Client: The target is a Cupin 2 conserved barrel domain-containing protein from Alphaproteobacteria.

Target sequence: MDRQTFEAELKRDGYEVATNTTPGVKVNPEHSHPFDVRAMVVQGAITITSGSETVTYKQGDTWDLARGCLHSESYGPEGAVVLFGRKM

Starting nanobody, numbered sequentially along the chain: QVQLVESGGGLVQAGGSLRLSCAASGYTSRIYDVGWFRQAPGKEREGVAAMDGSDGFTLYADSVKGRFTISRDKGKNTVYLQMDSLKPEDTATYYCAATARERTGSGPFHWGQGTQVTVSS

Here is the predicted structure of the unmutated complex.
Amino acid sequence: MDRQTFEAELKRDGYEVATNTTPGVKVNPEHSHPFDVRAMVVQGAITITSGSETVTYKQGDTWDLARGCLHSESYGPEGAVVLFGRKM
Amino acid sequence: QVQLVESGGGLVQAGGSLRLSCAASGYTSRIYDVGWFRQAPGKEREGVAAMDGSDGFTLYADSVKGRFTISRDKGKNTVYLQMDSLKPEDTATYYCAATARERTGSGPFHWGQGTQVTVSS
């Protein structure tokens, strides 16, 4: 999916849109959010672990995380640019 | 175990203000993500406001945007909800929910017992 289409869908569906840039290796330990998240990789890659599932997302890939979903995030040396929406 | 205690509720006239507090106690290193929810009698619990622990970004339900402000005390495990321009439809039990960032990274939500807010016309 292209970035402009995804961003338009986020806004249409009531999400607050933001971009996060992680320049290199990073680990965000397991956590959850009190809001819903929908996200897309614009550049680079991010690995998401939720329960026993581990998935690496690359440019153009999207995912959803419902509020309360426990997950962790990791980034390799190239980091990532992630476009995402947050919604109450 | 982490426990959250809401305080600051009460009776206020329409147009008035209240400030709710949510304090964490028990074993915890720090409140990370936080949300305020509310439930009126006979209604589903709804999200009111949240703060993302990763970047401090704040989110609000449309019904409270511009009137409510979520914030936190730097250096304390306390979160606030400033409620201004209160309306009778804001009457509800208000709950905080928060995660704690542990060294091991575990972060399920913990819920408070609630504090009553009643807005009279």
């Amino acid at each position: 999916m292209d970035r402009q289409t995804f961003e338009a869908e986020l806004k249409r569906d009531g999400y607050e849109v933001a971009t996060n840039t992680t320049p290199g290796v990073k680990v965000n330990p397991e956590h959850s959010h009190p809001f819903d998240v929908r996200a897309m990789v614009v550049q680079g890659a991010i690995t998401i672990t939720s329960g026993s599932e581990t998935v690496t997302y690359k440019q153009g890939d999207t995912w959803d995380l419902a509020r309360g979903c426990l997950h962790s995030e990791s980034y390799g040396p190239e980091g990532a640019v992630v476009l995402f929406g947050r919604k109450m | 175990q982490v426990q959250l205690v809401e305080s600051g509720g009460g009776l206020v006239q329409a147009g008035g203000s209240l400030r709710l507090s949510c304090a964490a106690s028990g074993y915890t290193s720090r409140i990370y993500d936080v949300g305020w929810f509310r439930q009126a009698p006979g209604k589903e619990r709804e999200g009111v406001a949240a703060m993302d622990g990763s970047d401090g970004f704040t989110l609000y339900a449309d019904s409270v945007k511009g009137r409510f402000t979520i914030s936190r005390d730097k250096g304390k495990n306390t979160v606030y909800l400033q409620m201004d321009s209160l309306k009778p439809e804001d009457t509800a039990t208000y709950y905080c929910a928060a995660t704690a960032r542990e060294r091991t990274g575990s972060g399920p939500f913990h819920w408070g017992q609630g504090t009553q807010v009643t807005v009279s016309s």

Consultant: Every structure and effect on binding here comes from computation, not experiment.

Client: Suppose someone swaps in Asp55→Phe on the binder. Is that an upgrade?

Consultant: No, a large predicted downgrade. Asp55, in CDR2, forms a salt bridge with target Arg86. Phenylalanine cannot pair with that charge, which may be why no reliable binding pose emerges.

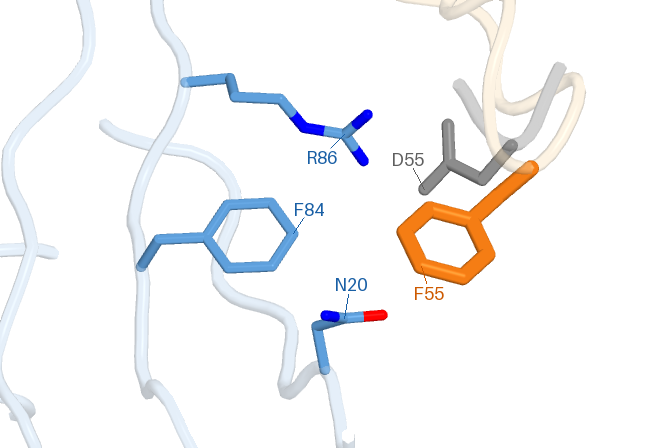
Asp55→Phe, with the old side chain gray, the new one orange, and target Asn20, Phe84 and Arg86 blue. The close-ups each come from a single predicted structure, whose polar contacts are dashed; the description keeps to bonds found in a majority of the models.

Client: Gain, loss or no change from Thr99→Asn?

Consultant: Essentially no predicted change, so threonine stays. In CDR3, Thr99 grazes target Ser32, while asparagine hydrogen-bonds to that residue's backbone. The bond may only repay the cost of shedding water.

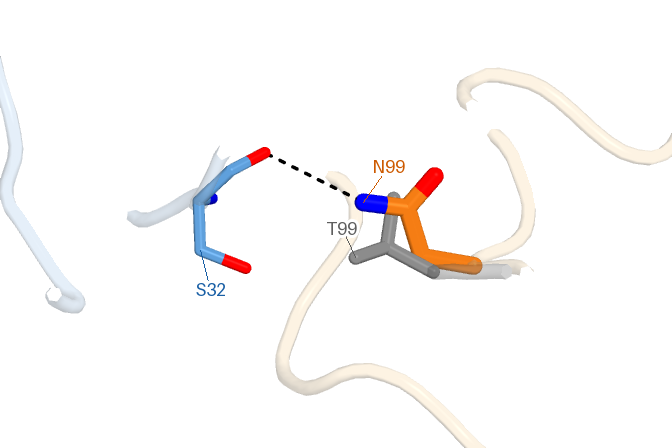
Thr99→Asn beside target Ser32.

Client: Evaluate Asp33→Glu + Gly53→Leu + Phe57→Ile: better binder, worse or equivalent?

Consultant: A far worse binder, as modelled. Asp33 in CDR1 hydrogen-bonds to target His33 and rests against it and Pro34. In CDR2, Phe57 lies against target Glu16 and Arg86, while Gly53 has no lasting contact. The new design cannot be placed reliably, and no single substitution can be blamed.

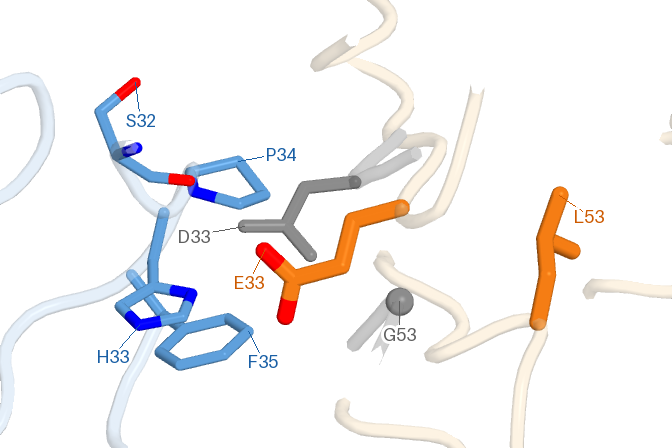
Asp33→Glu + Gly53→Leu with target Ser32, His33, Pro34 and Phe35.

Client: After Leu59→Lys, does the binder attach better?

Consultant: No, it is predicted to attach far less well, with no clear pose. Leu59 in CDR2 nestles among target Glu16, Phe35, Arg86 and Met88. Lysine probably brings a charge where nonpolar packing is needed.

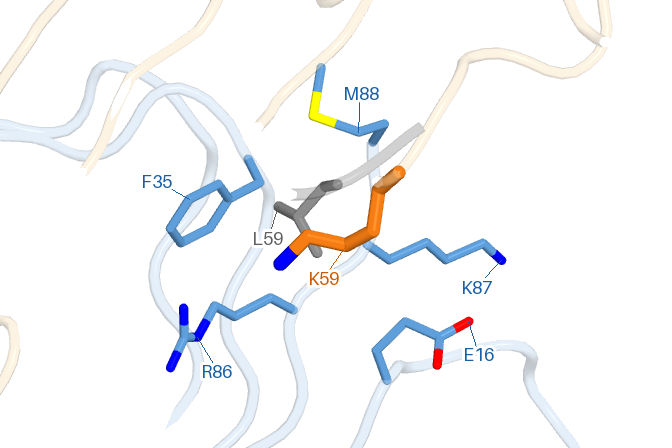
Leu59→Lys among target Glu16, Phe35, Arg86 and Met88.

Client: Would Ala50→Tyr + Gly105→Arg + Phe109→Val be an upgrade?

Consultant: No, a predicted downgrade, and the pose is uncertain. Ala50 in CDR2 meets target Pro34 and Met88. In CDR3, Gly105 skims target Pro29 and Glu30, and Phe109 covers target Ser32, His33, Pro34 and Gly68. Tyrosine may crowd its site, or valine cover too little, but the effects are entangled.

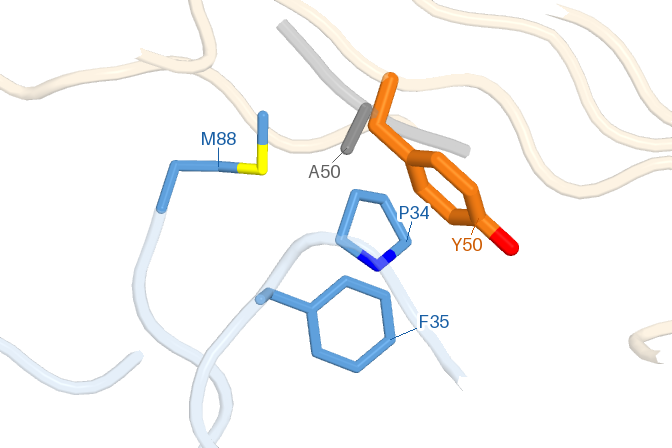
Ala50→Tyr with target Pro34, Phe35 and Met88.

Client: Gain, loss or no change from Leu59→Gln?

Consultant: A large computed loss, with no dependable pose. Glutamine is neutral, so charge alone seems not to be the trouble. Its polar amide is probably a poor replacement for leucine against target Phe35 and Met88.

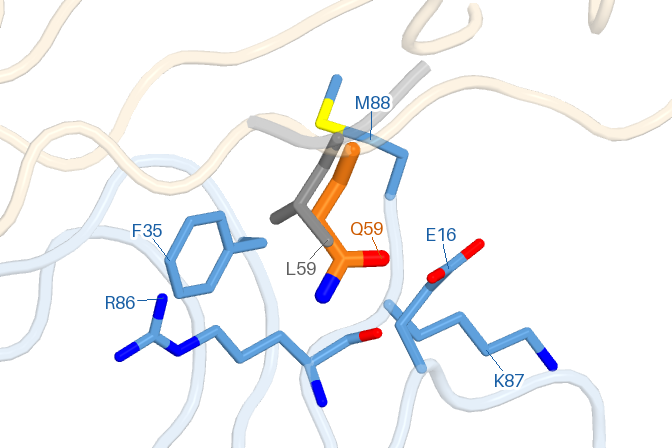
Leu59→Gln among target Glu16, Phe35, Arg86 and Met88.

Client: Evaluate Phe57→Arg: better, worse or equivalent?

Consultant: A worse binder, by prediction. The ring's packing against target Glu16 and Arg86 gives way to an unresolved pose. Arginine could in principle pair with the glutamate, but the target's own arginine may repel it.

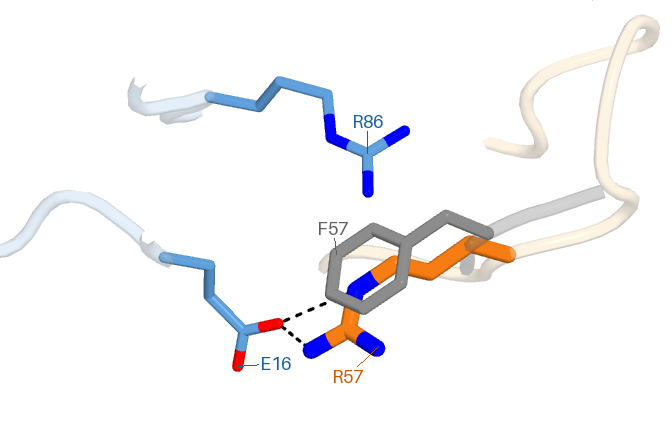
Phe57→Arg beside target Glu16 and Arg86.

Client: Does the binder attach better after Asp33→Leu?

Consultant: No, it is expected to attach far less well, and its placement is unclear. Leucine is close to aspartate in shape but cannot make its hydrogen bond to target His33, suggesting that this polar contact matters.

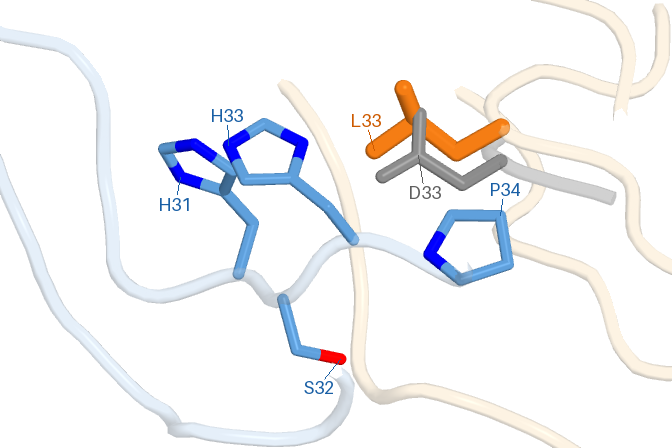
Asp33→Leu with target His31, Ser32, His33 and Pro34.

Client: Suppose Leu59→Asp goes in. Is that an upgrade?

Consultant: No, a steep predicted downgrade, without a settled pose. Short, charged aspartate likely gives up leucine's packing against target Phe35 and Met88, and may also repel target Glu16.

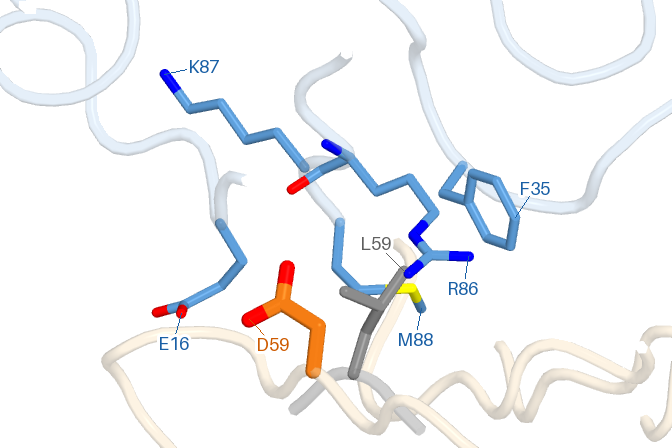
Leu59→Asp among target Glu16, Phe35, Arg86 and Met88.

Client: Gain, loss or no change from Asp33→Tyr + Gly107→Asp + Phe109→Gln?

Consultant: A modelled loss. This replaces both the hydrogen-bond partner of target His33 and a ring covering target Pro34. It also adds charge at CDR3's Gly107, which brushes target Glu30, His31, Ser32 and Leu70. Any of these could hurt, and there is no trustworthy pose to consult.

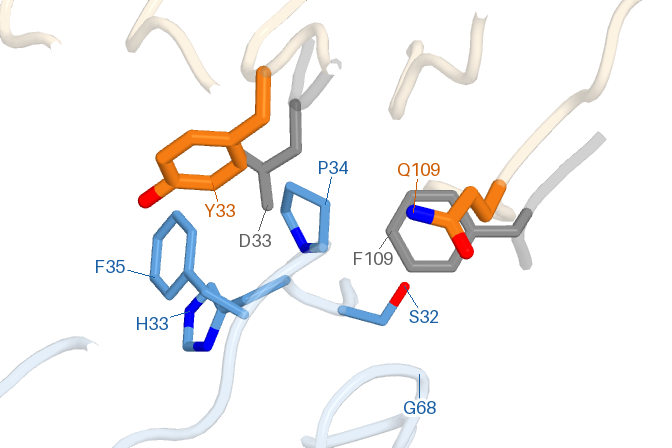
Asp33→Tyr + Phe109→Gln with target Ser32, His33, Pro34, Phe35 and Gly68.

Client: Evaluate Val34→Ala + Arg103→Pro + Gly107→Arg: better, worse or equivalent?

Consultant: A better predicted binder, and it becomes the current lead with all three substitutions. Arg107 makes backbone-to-backbone hydrogen bonds with target Glu30 and Ser32 and leans on target His31. Binder position 34, in CDR1, still only grazes target Pro34, and 103, in CDR3, still has no stable contact.

Elsewhere, the binder's framework Phe37 gains target Arg67 and Met88, and its Pro108 gains target Leu70. Binder Asp33 and Phe109 stop packing against target His33, and binder Lys65 loses its salt bridge to target Glu16. The backbone pairing is a plausible cause, but no substitution is isolated.

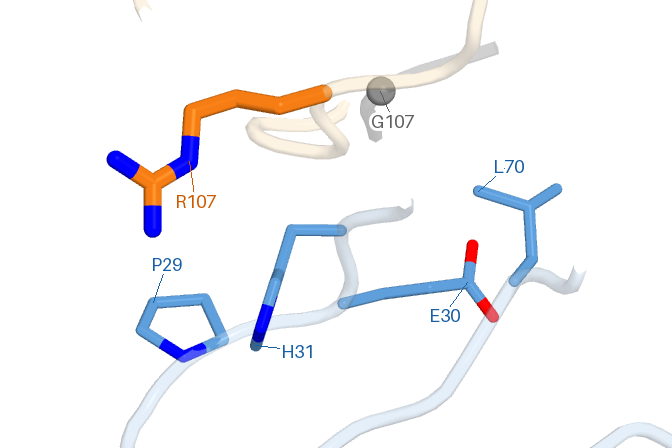
Gly107→Arg with target Pro29, Glu30, His31 and Leu70.

Client: After Gly35→Ala, does the current lead attach better?

Consultant: No, about as before in the prediction, so glycine stays. The added methyl in CDR1 firms up a faint contact with target Pro34. However, binder Phe37 loses that proline and binder Pro108 loses target Leu70, so the changes may cancel.

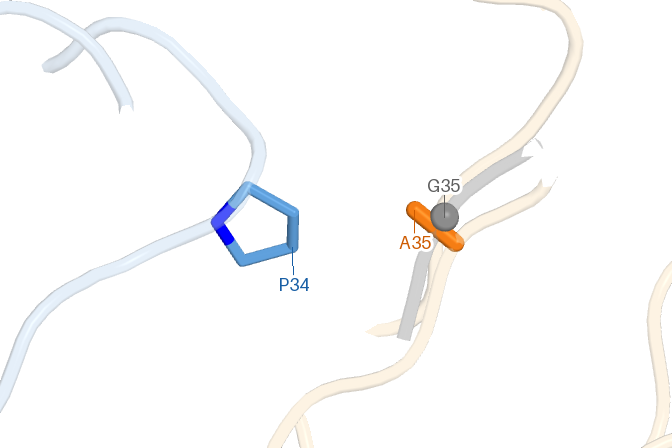
Gly35→Ala beside target Pro34.

Client: Would Asp33→Leu + Ala34→Tyr + Ala50→Met be an upgrade?

Consultant: No, a large predicted downgrade, with no convincing pose. The side chain that hydrogen-bonds to target His33 goes, and bulky residues replace alanines near target Pro34 and Met88. Asp33→Leu alone harms the starting design, so it is a likely contributor.

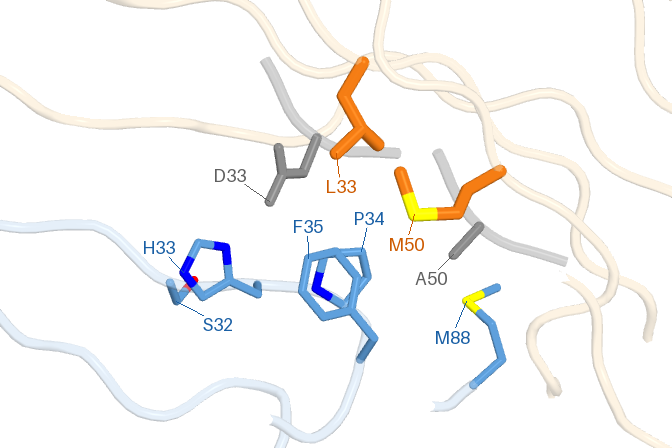
Asp33→Leu + Ala50→Met with target His33, Pro34, Phe35 and Met88.

Client: Gain, loss or no change from Pro108→Tyr?

Consultant: A computed loss. Tyrosine keeps this CDR3 position's contact with target Leu70 and adds packing and a hydrogen bond to target Glu30. But binder Arg107 and Phe109 lose backbone hydrogen bonds with target Ser32, and binder Phe37 loses target Arg67. Proline's rigidity may hold the loop in shape for its neighbours.

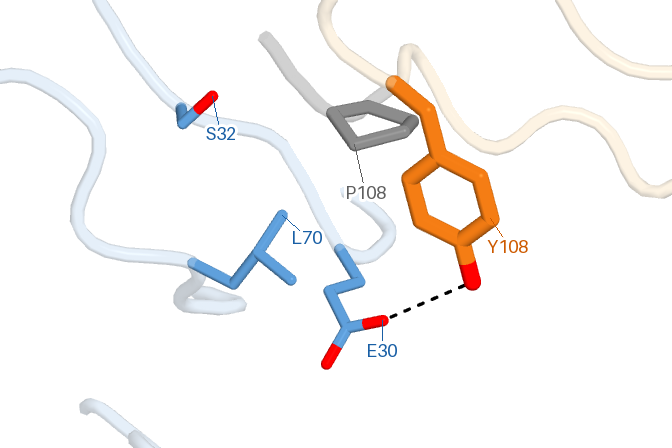
Pro108→Tyr with target Glu30, Ser32 and Leu70.

Client: Evaluate Phe57→Val: better, worse or equivalent?

Consultant: A far better binder, as modelled, and now the current lead. Valine keeps the contacts with target Glu16 and Arg86, while binder Leu59 also reaches target Lys87. A compact, uncharged side chain may let CDR2 settle more snugly, though the contacts hardly explain so large a gain.

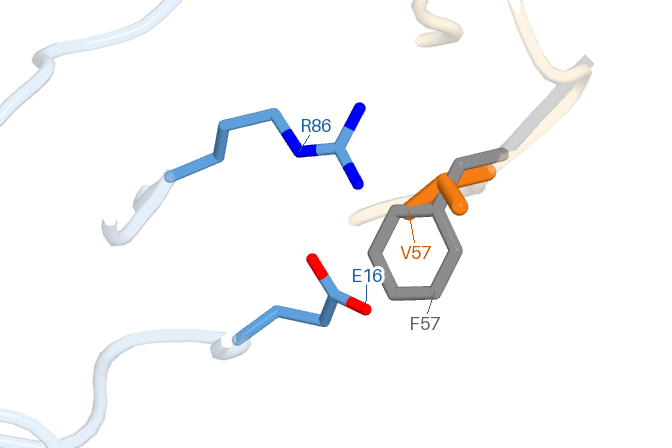
Phe57→Val beside target Glu16 and Arg86.

Client: Does the binder attach better after Thr99→Tyr?

Consultant: No, it is predicted to attach far less well. Where threonine brushes target Ser32, tyrosine presses on target His31. Binder Arg107 loses that histidine and its backbone pairing with target Ser32, and binder Ser106 loses a hydrogen bond to target Glu30. The ring seems to displace its own loop.

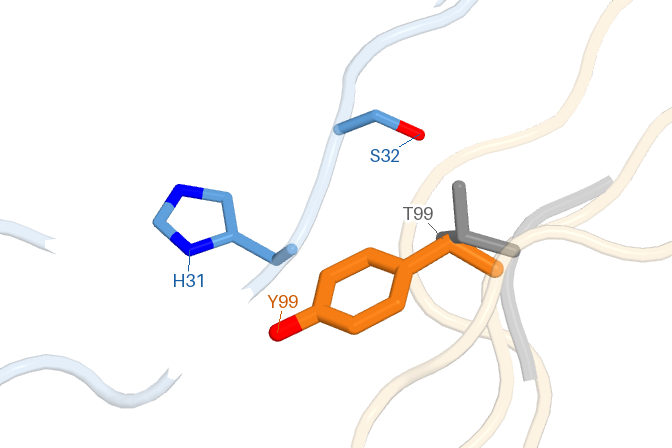
Thr99→Tyr beside target His31 and Ser32.

Client: Suppose someone swaps in Thr99→Lys + Gly105→Thr + Phe109→Met. An upgrade?

Consultant: No, a predicted downgrade. Lys99 only skims target His31 and Ser32, Thr105 gives up a faint contact with target Glu30, and Met109 still meets target Pro34. Binder Leu59 loses target Lys87, and binder Arg107 loses the same contacts as with Tyr99. That hints at crowding from position 99, without isolating it.

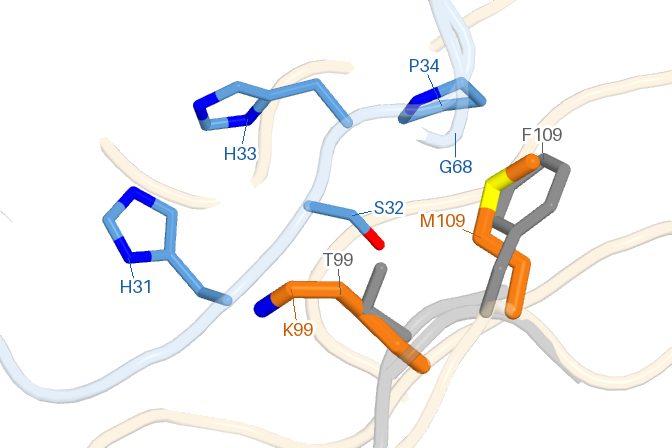
Phe109→Met + Thr99→Lys with target His31, Ser32, His33, Pro34 and Gly68.

Client: Gain, loss or no change from Leu59→Tyr?

Consultant: A large modelled loss, leaving the pose in doubt. Leucine now fits among target Glu16, Phe35, Arg86, Lys87 and Met88, where tyrosine is probably too bulky. Taken with lysine, glutamine and aspartate, this suggests that both size and nonpolar character matter.

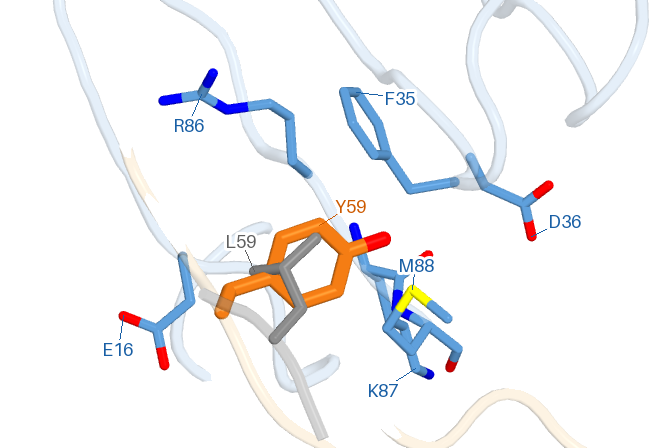
Leu59→Tyr among target Glu16, Phe35, Arg86, Lys87 and Met88.

Client: Evaluate Phe109→Ile: better, worse or equivalent?

Consultant: A better predicted binder, and it becomes the current lead. Phe109 has a backbone hydrogen bond to target Ser32 and rests on target Pro34. Isoleucine lacks that bond but contacts target His33, Pro34 and Gly68, so its branched shape may suit this patch better.

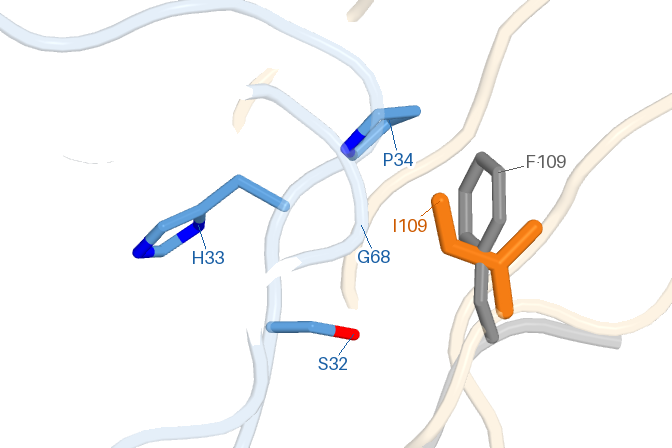
Phe109→Ile with target Ser32, His33, Pro34 and Gly68.

Client: Which design is best overall?

Consultant: The one carrying Val34→Ala + Phe57→Val + Arg103→Pro + Gly107→Arg + Phe109→Ile. It is predicted to bind far better than the start, with a confidently modelled interface.

Final sequence: QVQLVESGGGLVQAGGSLRLSCAASGYTSRIYDAGWFRQAPGKEREGVAAMDGSDGVTLYADSVKGRFTISRDKGKNTVYLQMDSLKPEDTATYYCAATAREPTGSRPIHWGQGTQVTVSS

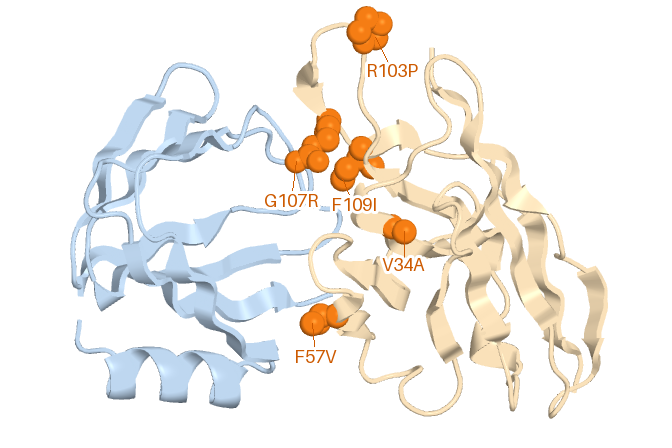
The final complex, with the target pale blue, the binder pale orange and side chains that differ from the start as orange spheres.

Client: What does this target want from a binder?

Consultant: Around target Arg86, the predictions favor salt bridges from binder Asp52 and Asp55, a compact valine at 57, and leucine at 59 reaching target Phe35 and Met88.

Around target His33 and Pro34, they favor the binder's hydrogen-bonding Asp33 and nonpolar Phe37 and Ile109, with its small Ala50 against target Met88. Along target Glu30 to Ser32, they favor hydrogen bonds from binder Ser106 and the backbone of Arg107, apparently supported by Pro108 and a small residue at 99.

They disfavor nonpolar replacements for binder Asp33 or Asp55, arginine at 57, polar or bulky residues at 59, and tyrosine at 99 or 108, where a new contact comes at the expense of CDR3's backbone hydrogen bonds to the target.